How does a protein grip a surface where greasy side chains, polar groups and exposed backbone lie side by side? Covering a hydrophobic patch releases water and is usually favorable, but any polar group buried along with it needs a new partner. That is the problem posed by a site of strands, helices and loops on a potassium uptake protein from Actinomycetes, and our binder is a nanobody.

The target sequence, possibly a single domain of the protein: MVIGLGRFGSSLAGELVSRGSEVLAIDSRPDVVQRHADELTHTAVADTTDPESLRQLGVPQFRRAVVAIGTDLEASILTTSLLADFGIPHIWAKATSRQHGRILERVGAHHVVLPEHDMGERVAHLVTGRMLDYIEIEEDFALVKTLTPDEAVDRALGESRLRSKYGVTVVGVKRPGEEFTYATADTVVRKGDILIVAGQKDQVEEFADIT

The starting nanobody: AVQLQASGGGFVQPGGSLRLSCAASGFTSSNFVMGWFRQAPGKEREFVSAIFSFGGLTYYADSVKGRFTISRDNSKNTVYLQMNSLRAEDTATYYCARANYVYVGSEEMQKAMDVWGQGTQVTVSS

Modelled complex:
Amino acid sequence: MVIGLGRFGSSLAGELVSRGSEVLAIDSRPDVVQRHADELTHTAVADTTDPESLRQLGVPQFRRAVVAIGTDLEASILTTSLLADFGIPHIWAKATSRQHGRILERVGAHHVVLPEHDMGERVAHLVTGRMLDYIEIEEDFALVKTLTPDEAVDRALGESRLRSKYGVTVVGVKRPGEEFTYATADTVVRKGDILIVAGQKDQVEEFADIT
Amino acid sequence: AVQLQASGGGFVQPGGSLRLSCAASGFTSSNFVMGWFRQAPGKEREFVSAIFSFGGLTYYADSVKGRFTISRDNSKNTVYLQMNSLRAEDTATYYCARANYVYVGSEEMQKAMDVWGQGTQVTVSS
């Protein structure tokens, strides 16, 4: 189920439907629901901060919920809390700030997303041309996709001492035209190889700057 | 276009039973609610029952709860209203209706209905 049909929520609901999922999409605004009624499988107008409204829609029977309410912090928090009280086992919630996200976790969200923040950070890394891809894994830890630095070219990863120099771990190597290979100390990397590197954000950024 | 055909009305004694049918044609979307409403002479139309297209979710007005059962046969695109323990106060023209989205609340559900069938008369008298 998807609650809140703003830009993020409507895009998510539409994508789930296009993938063959049955989706209950809910918004408190009748004009918003009417705009999407023909393209989504199931749509409803309801006050999602009212537990009886959610019961009337069968919400407690759902296994997965996404709270995509962005502009009304009170509604976001109250709705998330009600879904948790119903015992829904998988609750995603959209946050507009890290502080909002912490509150959503405390009221029962199992997964919190900050779509504008996360996309902006990813695009900044790509626009600078230093990374080929960037994935944040909780707090300050990241996985990055980058090219082999010149100092590591034609050397075994153990000989290059990248972990001791930069505090990062090469977890994988992708040679153009070949399959992905996990990395070991004996793995020899070549110019043009794509590395998958793990470490803290500052350390992976420092590593990406040498390439 | 969506068309609704209501049938199954008739004359019955108090305590009797009837089953109303609402056959739907022209549906192109899975997102719809089917509902029953009734109107006695000189009174406003009132909500009786509704069934959603998903989850088997059903709703009843308090006046009919425990006596009426709404059900759906998707293979025939037909909604049924089983009316048991009928009372004189149940005498009315019964209308089926549909909406392509849900509006939570019994009076709000009537506002969402965009297609109405012709009525079928139910008369409960000794």
């Amino acid at each position: 189920m998807v609650i809140g049909l703003g830009r993020f929520g409507s895009s998510l609901a539409g994508e789930l439907v296009s993938r063959g999922s049955e989706v209950l999409a809910i918004d408190s605004r009748p004009d918003v629901v009417q705009r999407h009624a023909d393209e989504l499988t199931h749509t409803a107008v309801a006050d999602t901060t009212d537990p009886e409204s959610l019961r009337q829609l069968g919400v407690p029977q759902f296994r997965r919920a996404v709270v995509a309410i962005g502009t009304d912090l009170e509604a976001s928090i109250l709705t998330t809390s009600l879904l948790a009280d119903f015992g829904i086992p998988h609750i995603w919630a959209k946050a507009t700030s890290r502080q909002h996200g912490r509150i959503l976790e405390r009221v029962g969200a199992h997964h919190v997303v900050l779509p504008e923040h996360d996309m902006g950070e990813r695009v900044a890394h790509l626009v600078t041309g230093r990374m080929l891809d960037y994935i944040e894994i909780e707090e300050d830890f990241a996985l990055v996709k980058t090219l082999t630095p010149d100092e590591a070219v034609d050397r075994a990863l153990g000989e290059s001492r990248l972990r001791s120099k930069y505090g990062v771990t090469v977890v994988g190597v992708k040679r153009p035209g070949e399959e992905f290979t996990y990395a070991t100390a004996d793995t020899v990397v070549r110019k043009g190889d794509i590395l998958i590197v793990a470490g803290q954000k500052d350390q992976v950024e420092e590593f990406a700057d040498i390439t | 276009a969506v068309q609704l055909q209501a049938s199954g009305g008739g004359f019955v004694q108090p305590g009797g039973s009837l089953r109303l049918s609402c056959a739907a044609s022209g549906f192109t979307s899975s997102n719809f609610v089917m509902g029953w409403f009734r109107q006695a002479p000189g009174k406003e139309r009132e909500f009786v029952s509704a069934i959603f297209s998903f989850g088997g979710l059903t709703y009843y007005a308090d006046s009919v709860k425990g006596r009426f059962t709404i059900s759906r046969d998707n293979s025939k695109n037909t909604v049924y209203l089983q009316m048991n323990s009928l009372r004189a106060e149940d005498t009315a023209t019964y209308y089926c209706a549909r909406a392509n989205y849900v509006y939570v609340g019994s009076e709000e559900m009537q506002k969402a209905m965009d297609v109405w069938g012709q009525g079928t008369q139910v008369t409960v008298s000794s």

Every structure and binding effect here is a computed prediction, presumably a reasonable guess, and none is measured. Numbering runs sequentially along each chain, with no antibody scheme. Each variant is compared with the baseline, the best design so far.

What happens with N100E, in the binder's CDR3 loop? The variant ranks worse. N100 rests against target A37 and hydrogen-bonds to target D38, whereas the glutamate version has no reliable predicted placement. Repulsion between neighboring carboxylates is a plausible cause.

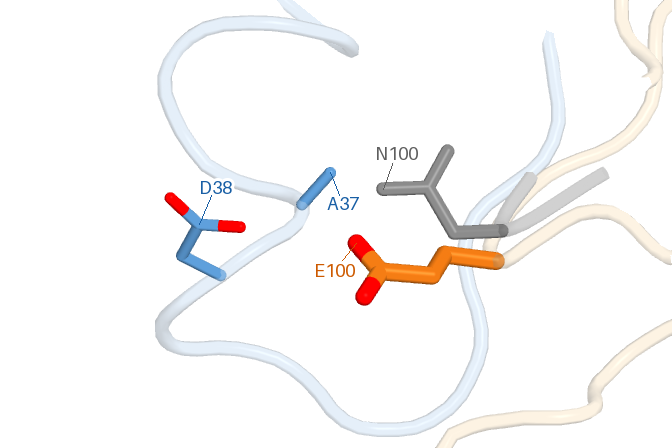
N100E beside target A37 and D38, with the old side chain gray, the new one orange and target residues blue. Throughout, dashed lines are the polar contacts of just the one model drawn; the description keeps to bonds found in a majority of the models.

How does Y59T fare in CDR2? It ranks lower. Y59 lies against target Q56 and hydrogen-bonds to the backbone of target Q56 and L57. With threonine the modelled complex is uncertain, perhaps because its hydroxyl sits on too short a side chain to reach those partners.

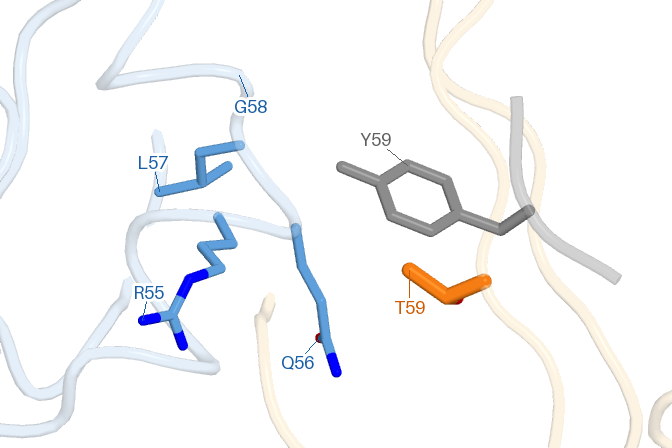
Y59T with target R55, Q56, L57 and G58.

What if G105S adds a small side chain to CDR3? The predicted effect is negative. G105 only grazes target Q56, yet the serine variant cannot be placed with confidence. The contacts do not explain this; the loop may need a backbone shape that glycine adopts more easily.

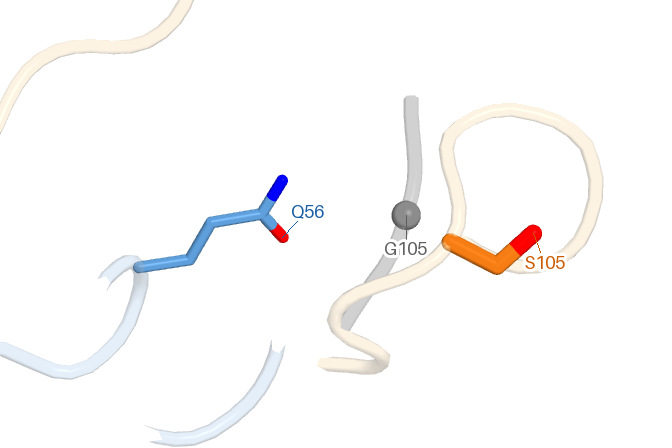
G105S near target Q56.

And V104Y, one position back? This replacement is expected to hurt. V104 pairs its backbone with target V45 and nestles against target A46, S53, Q56 and L57. Tyrosine yields no dependable pose, which suggests that its ring is too bulky for the space.

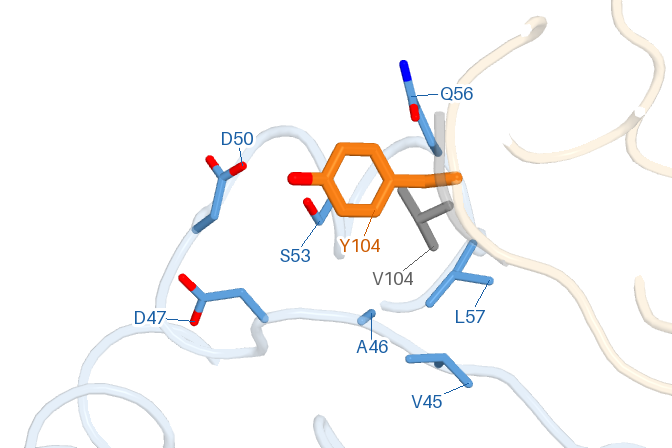
V104Y among target V45, A46, S53, Q56 and L57.

What about a nonpolar side chain at position 100, with N100L? It ranks about the same, so the starting design remains the baseline. Leucine gives up the hydrogen bond to target D38 and merely brushes target A37 and T43, while binder Y101 loses contact with A37. Apparently that hydrogen bond contributes little.

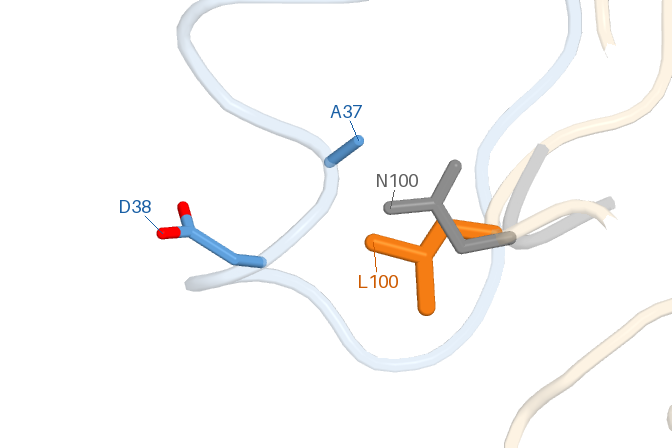
N100L with target A37 and D38.

How does a long, charged side chain do in CDR3, as in V104K? The variant ranks worse. Valine's seat against target A46, S53, Q56 and L57 gives way to an uncertain pose. Lysine probably pays too much to shed water from its charge in these partly hydrophobic surroundings.

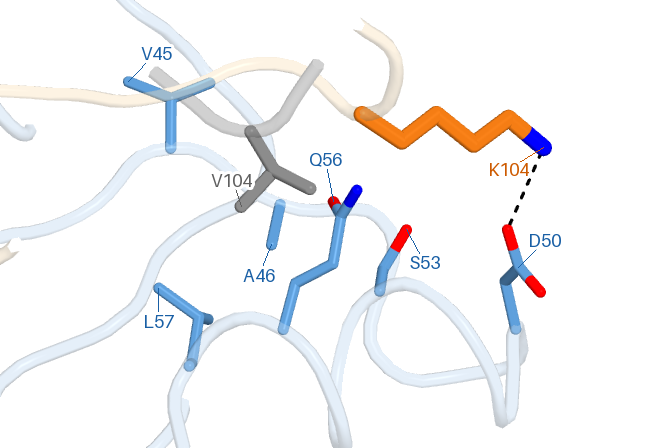
V104K among target V45, A46, D50, S53, Q56 and L57.

What follows from Y101R, in the same loop? The predicted effect is negative. Y101 spreads across target V33, Q34, A37, T43 and V45, spanning helix and strand, and hydrogen-bonds to Q34. No trustworthy complex emerges with arginine, whose flexible, charged chain seems a poor substitute for an aromatic ring here.

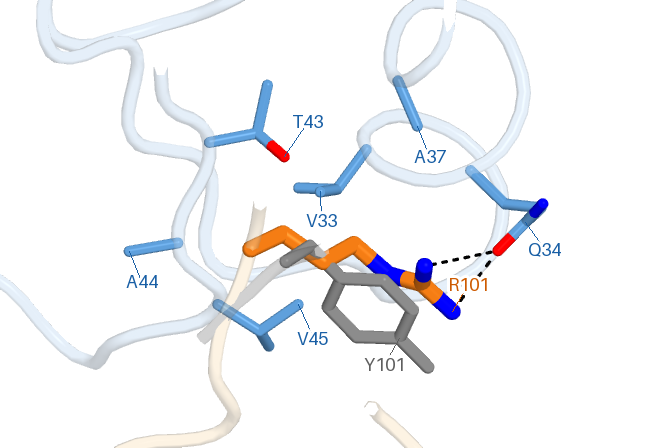
Y101R with target V33, Q34, A37, T43 and V45.

What does one more carbon do in CDR3, with V102L? The variant ranks far better and becomes the baseline. Like valine, leucine forms backbone hydrogen bonds with target T43 and V45 and touches target A44, though contact with target L57 is lost. The gains appear in CDR2, where binder F52 now meets target L24 and H42, and binder F54 adds a backbone hydrogen bond to H42. Leucine may therefore act by changing how the whole nanobody sits.

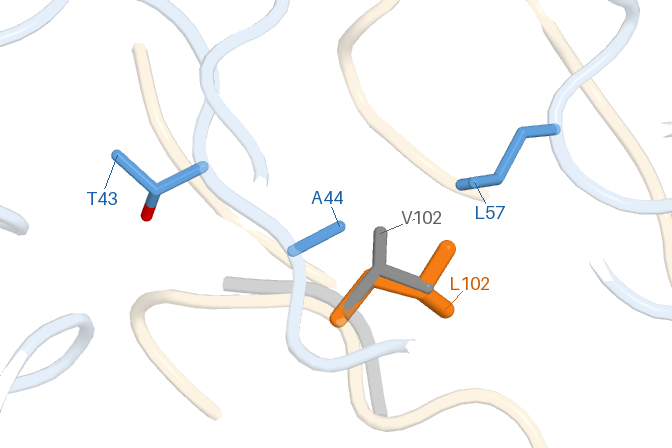
V102L beside target T43, A44 and L57.

Suppose F54L trades a CDR2 ring for a branched chain: what then? It ranks lower. F54 covers target E22, L24, H42 and F62, while leucine keeps only the backbone hydrogen bond to H42. Binder N31 also loses its contacts with target H42 and T43. Being hydrophobic seems insufficient without the ring's breadth.

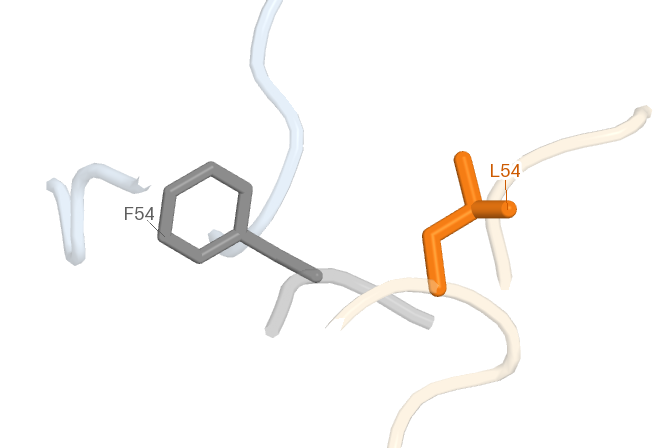
F54L, with the old binder laid onto the new pose.

Does S29N, over in CDR1, make a difference? The predicted effect is roughly neutral, and the replacement is not kept. Serine scarcely reaches target A37, whereas asparagine hydrogen-bonds to target D38. Such a bond may simply replace one that water already provides.

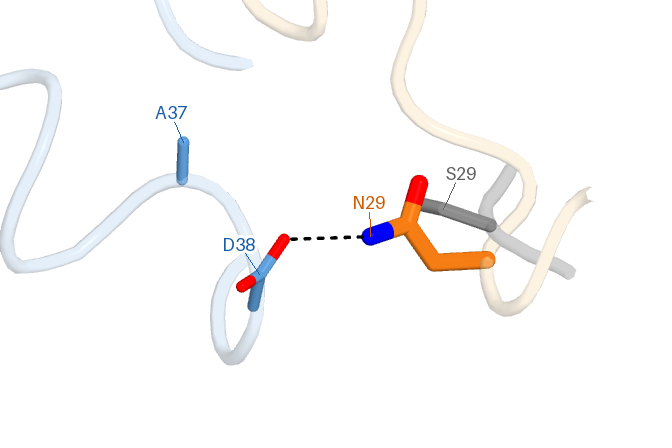
S29N near target A37 and D38.

Where does V104L land? It ranks higher and joins V102L in the baseline. Leucine stays against target S53, Q56 and L57, without valine's contact with target A46 or backbone bond to target V45. In CDR1, binder F32 gains target T41, while binder N31 lets go of target A37, T41 and H42. These exchanges give no clear explanation, but a slightly longer aliphatic chain may fit where a ring or a charge does not.

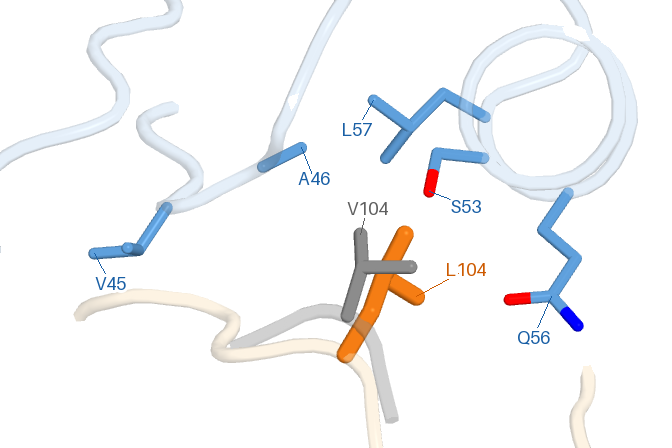
V104L among target V45, A46, S53, Q56 and L57.

What comes of putting an amide into CDR2 with F52Q? It is expected to hurt. The ring leans on target L24 and H42, but glutamine only skims target L57. Binder F32 shifts from target T41 to H42, binder L102 picks up target L57, and binder F54 loses its backbone hydrogen bond to H42. The new contacts apparently do not repay the loosening of CDR2.

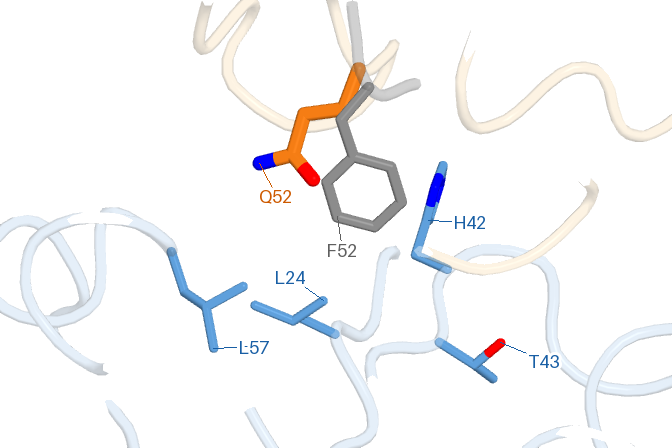
F52Q with target L24, H42, T43 and L57.

What if Y101F removes just a hydroxyl? The ranking hardly moves, and the baseline keeps tyrosine. Phenylalanine loses the hydrogen bond to target Q34 but still covers target V33, Q34, A37, T43 and V45. Taken with Y101R, this points to the ring as the useful part.

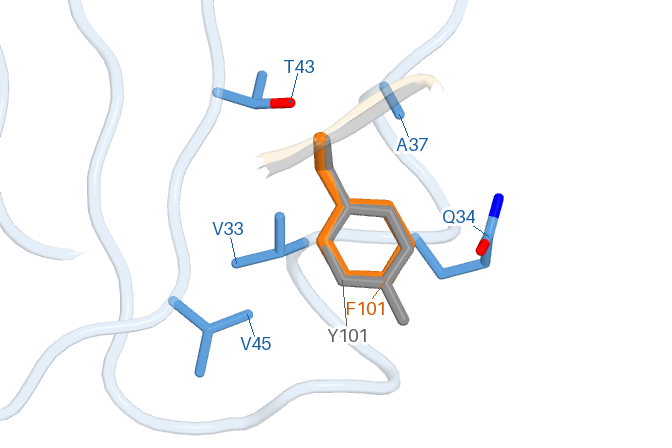
Y101F against target V33, Q34, A37, T43 and V45.

And if F54G removes a whole side chain? The variant ranks far worse. Without the ring that lies on target E22, L24, H42 and F62, the nanobody has no reliable modelled position. As with F54L, lost packing is a likely cause, and glycine may also make CDR2 more flexible.

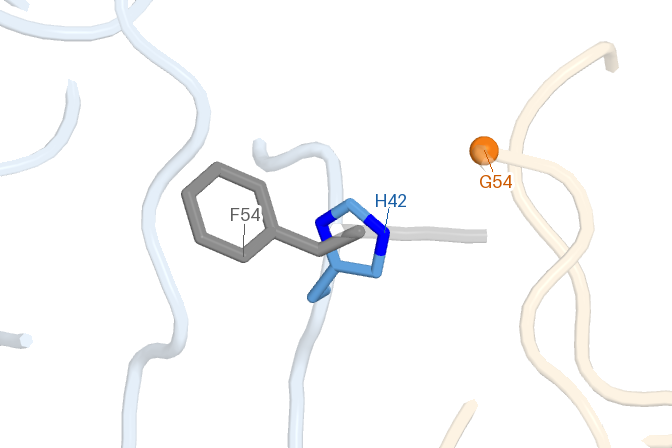
F54G near target H42, with the old binder laid onto the new pose.

How does L104Y do, now that leucine occupies binder position 102? The predicted effect is strongly negative. L104 fits against target S53, Q56 and L57, while tyrosine again leaves the pose in doubt. Seeing this on two baselines strengthens the inference that the ring does not fit.

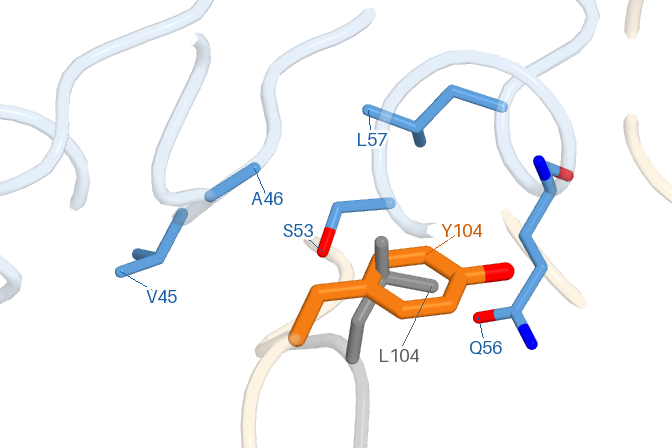
L104Y among target V45, A46, S53, Q56 and L57.

What should we expect from L57G in the binder's CDR2? It ranks lower. This leucine touches the target's own L57 and G58, whereas glycine makes only glancing contact with target Q56. Binder L104 regains the backbone bond to target V45 but leaves Q56, binder N31 replaces F32 on target T41, and binder F54 loses its bond to target H42. The leucine probably helps brace CDR2.

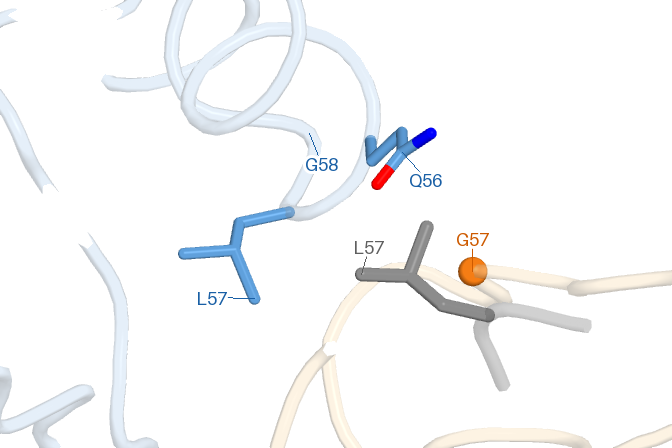
Binder L57G with target Q56, L57 and G58.

What does a positive charge do in CDR3, with N100R? It is expected to help, and it is carried forward. Asparagine's hydrogen bond to target D38 and contact with target A37 give way to an arginine that lies along D38 and forms a salt bridge with it. Binder F32 loses target T41, binder Y101 its bond to target Q34, and binder L104 its contact with target S53. With glutamate unfavorable and leucine neutral here, charge pairing is the likeliest reason for the gain.

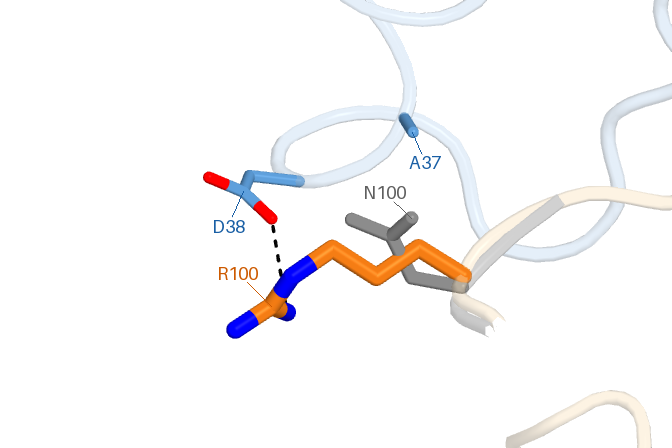
N100R beside target A37 and D38.

The best design overall is N100R/V102L/V104L, which ranks far better than the start and has a confidently predicted interface.

Its sequence: AVQLQASGGGFVQPGGSLRLSCAASGFTSSNFVMGWFRQAPGKEREFVSAIFSFGGLTYYADSVKGRFTISRDNSKNTVYLQMNSLRAEDTATYYCARARYLYLGSEEMQKAMDVWGQGTQVTVSS

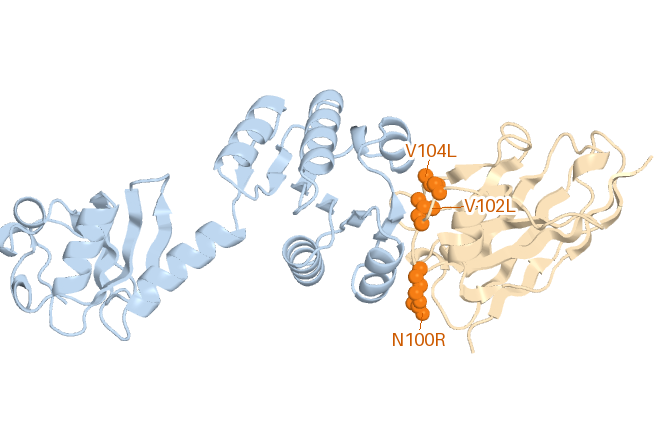
The whole final complex, with the target pale blue, the binder pale orange and side chains that differ from the start as orange spheres.

So what does this target want from a binder? The predictions favor a CDR3 that pairs its backbone with target T43 and V45 through a leucine at 102. Around it they favor arginine at 100 facing target D38, an aromatic ring at 101, leucine at 104 and glycine at 105. Binder Y103 also rests on target P30 and V45, though no variant tests it. In CDR2 they favor phenylalanines at 52 and 54 around target L24, leucine at 57 against target L57, and tyrosine at 59 reaching the backbone of target Q56.

They disfavor shrinking those CDR2 side chains, placing an acid at 100, putting a positive charge at 101 or 104, and crowding 104 with tyrosine. Gaining or losing a lone side-chain hydrogen bond to target Q34 or D38 changes little. Predicted binding seems to depend more on hydrophobic side chains of suitable size and on a well-placed opposite charge.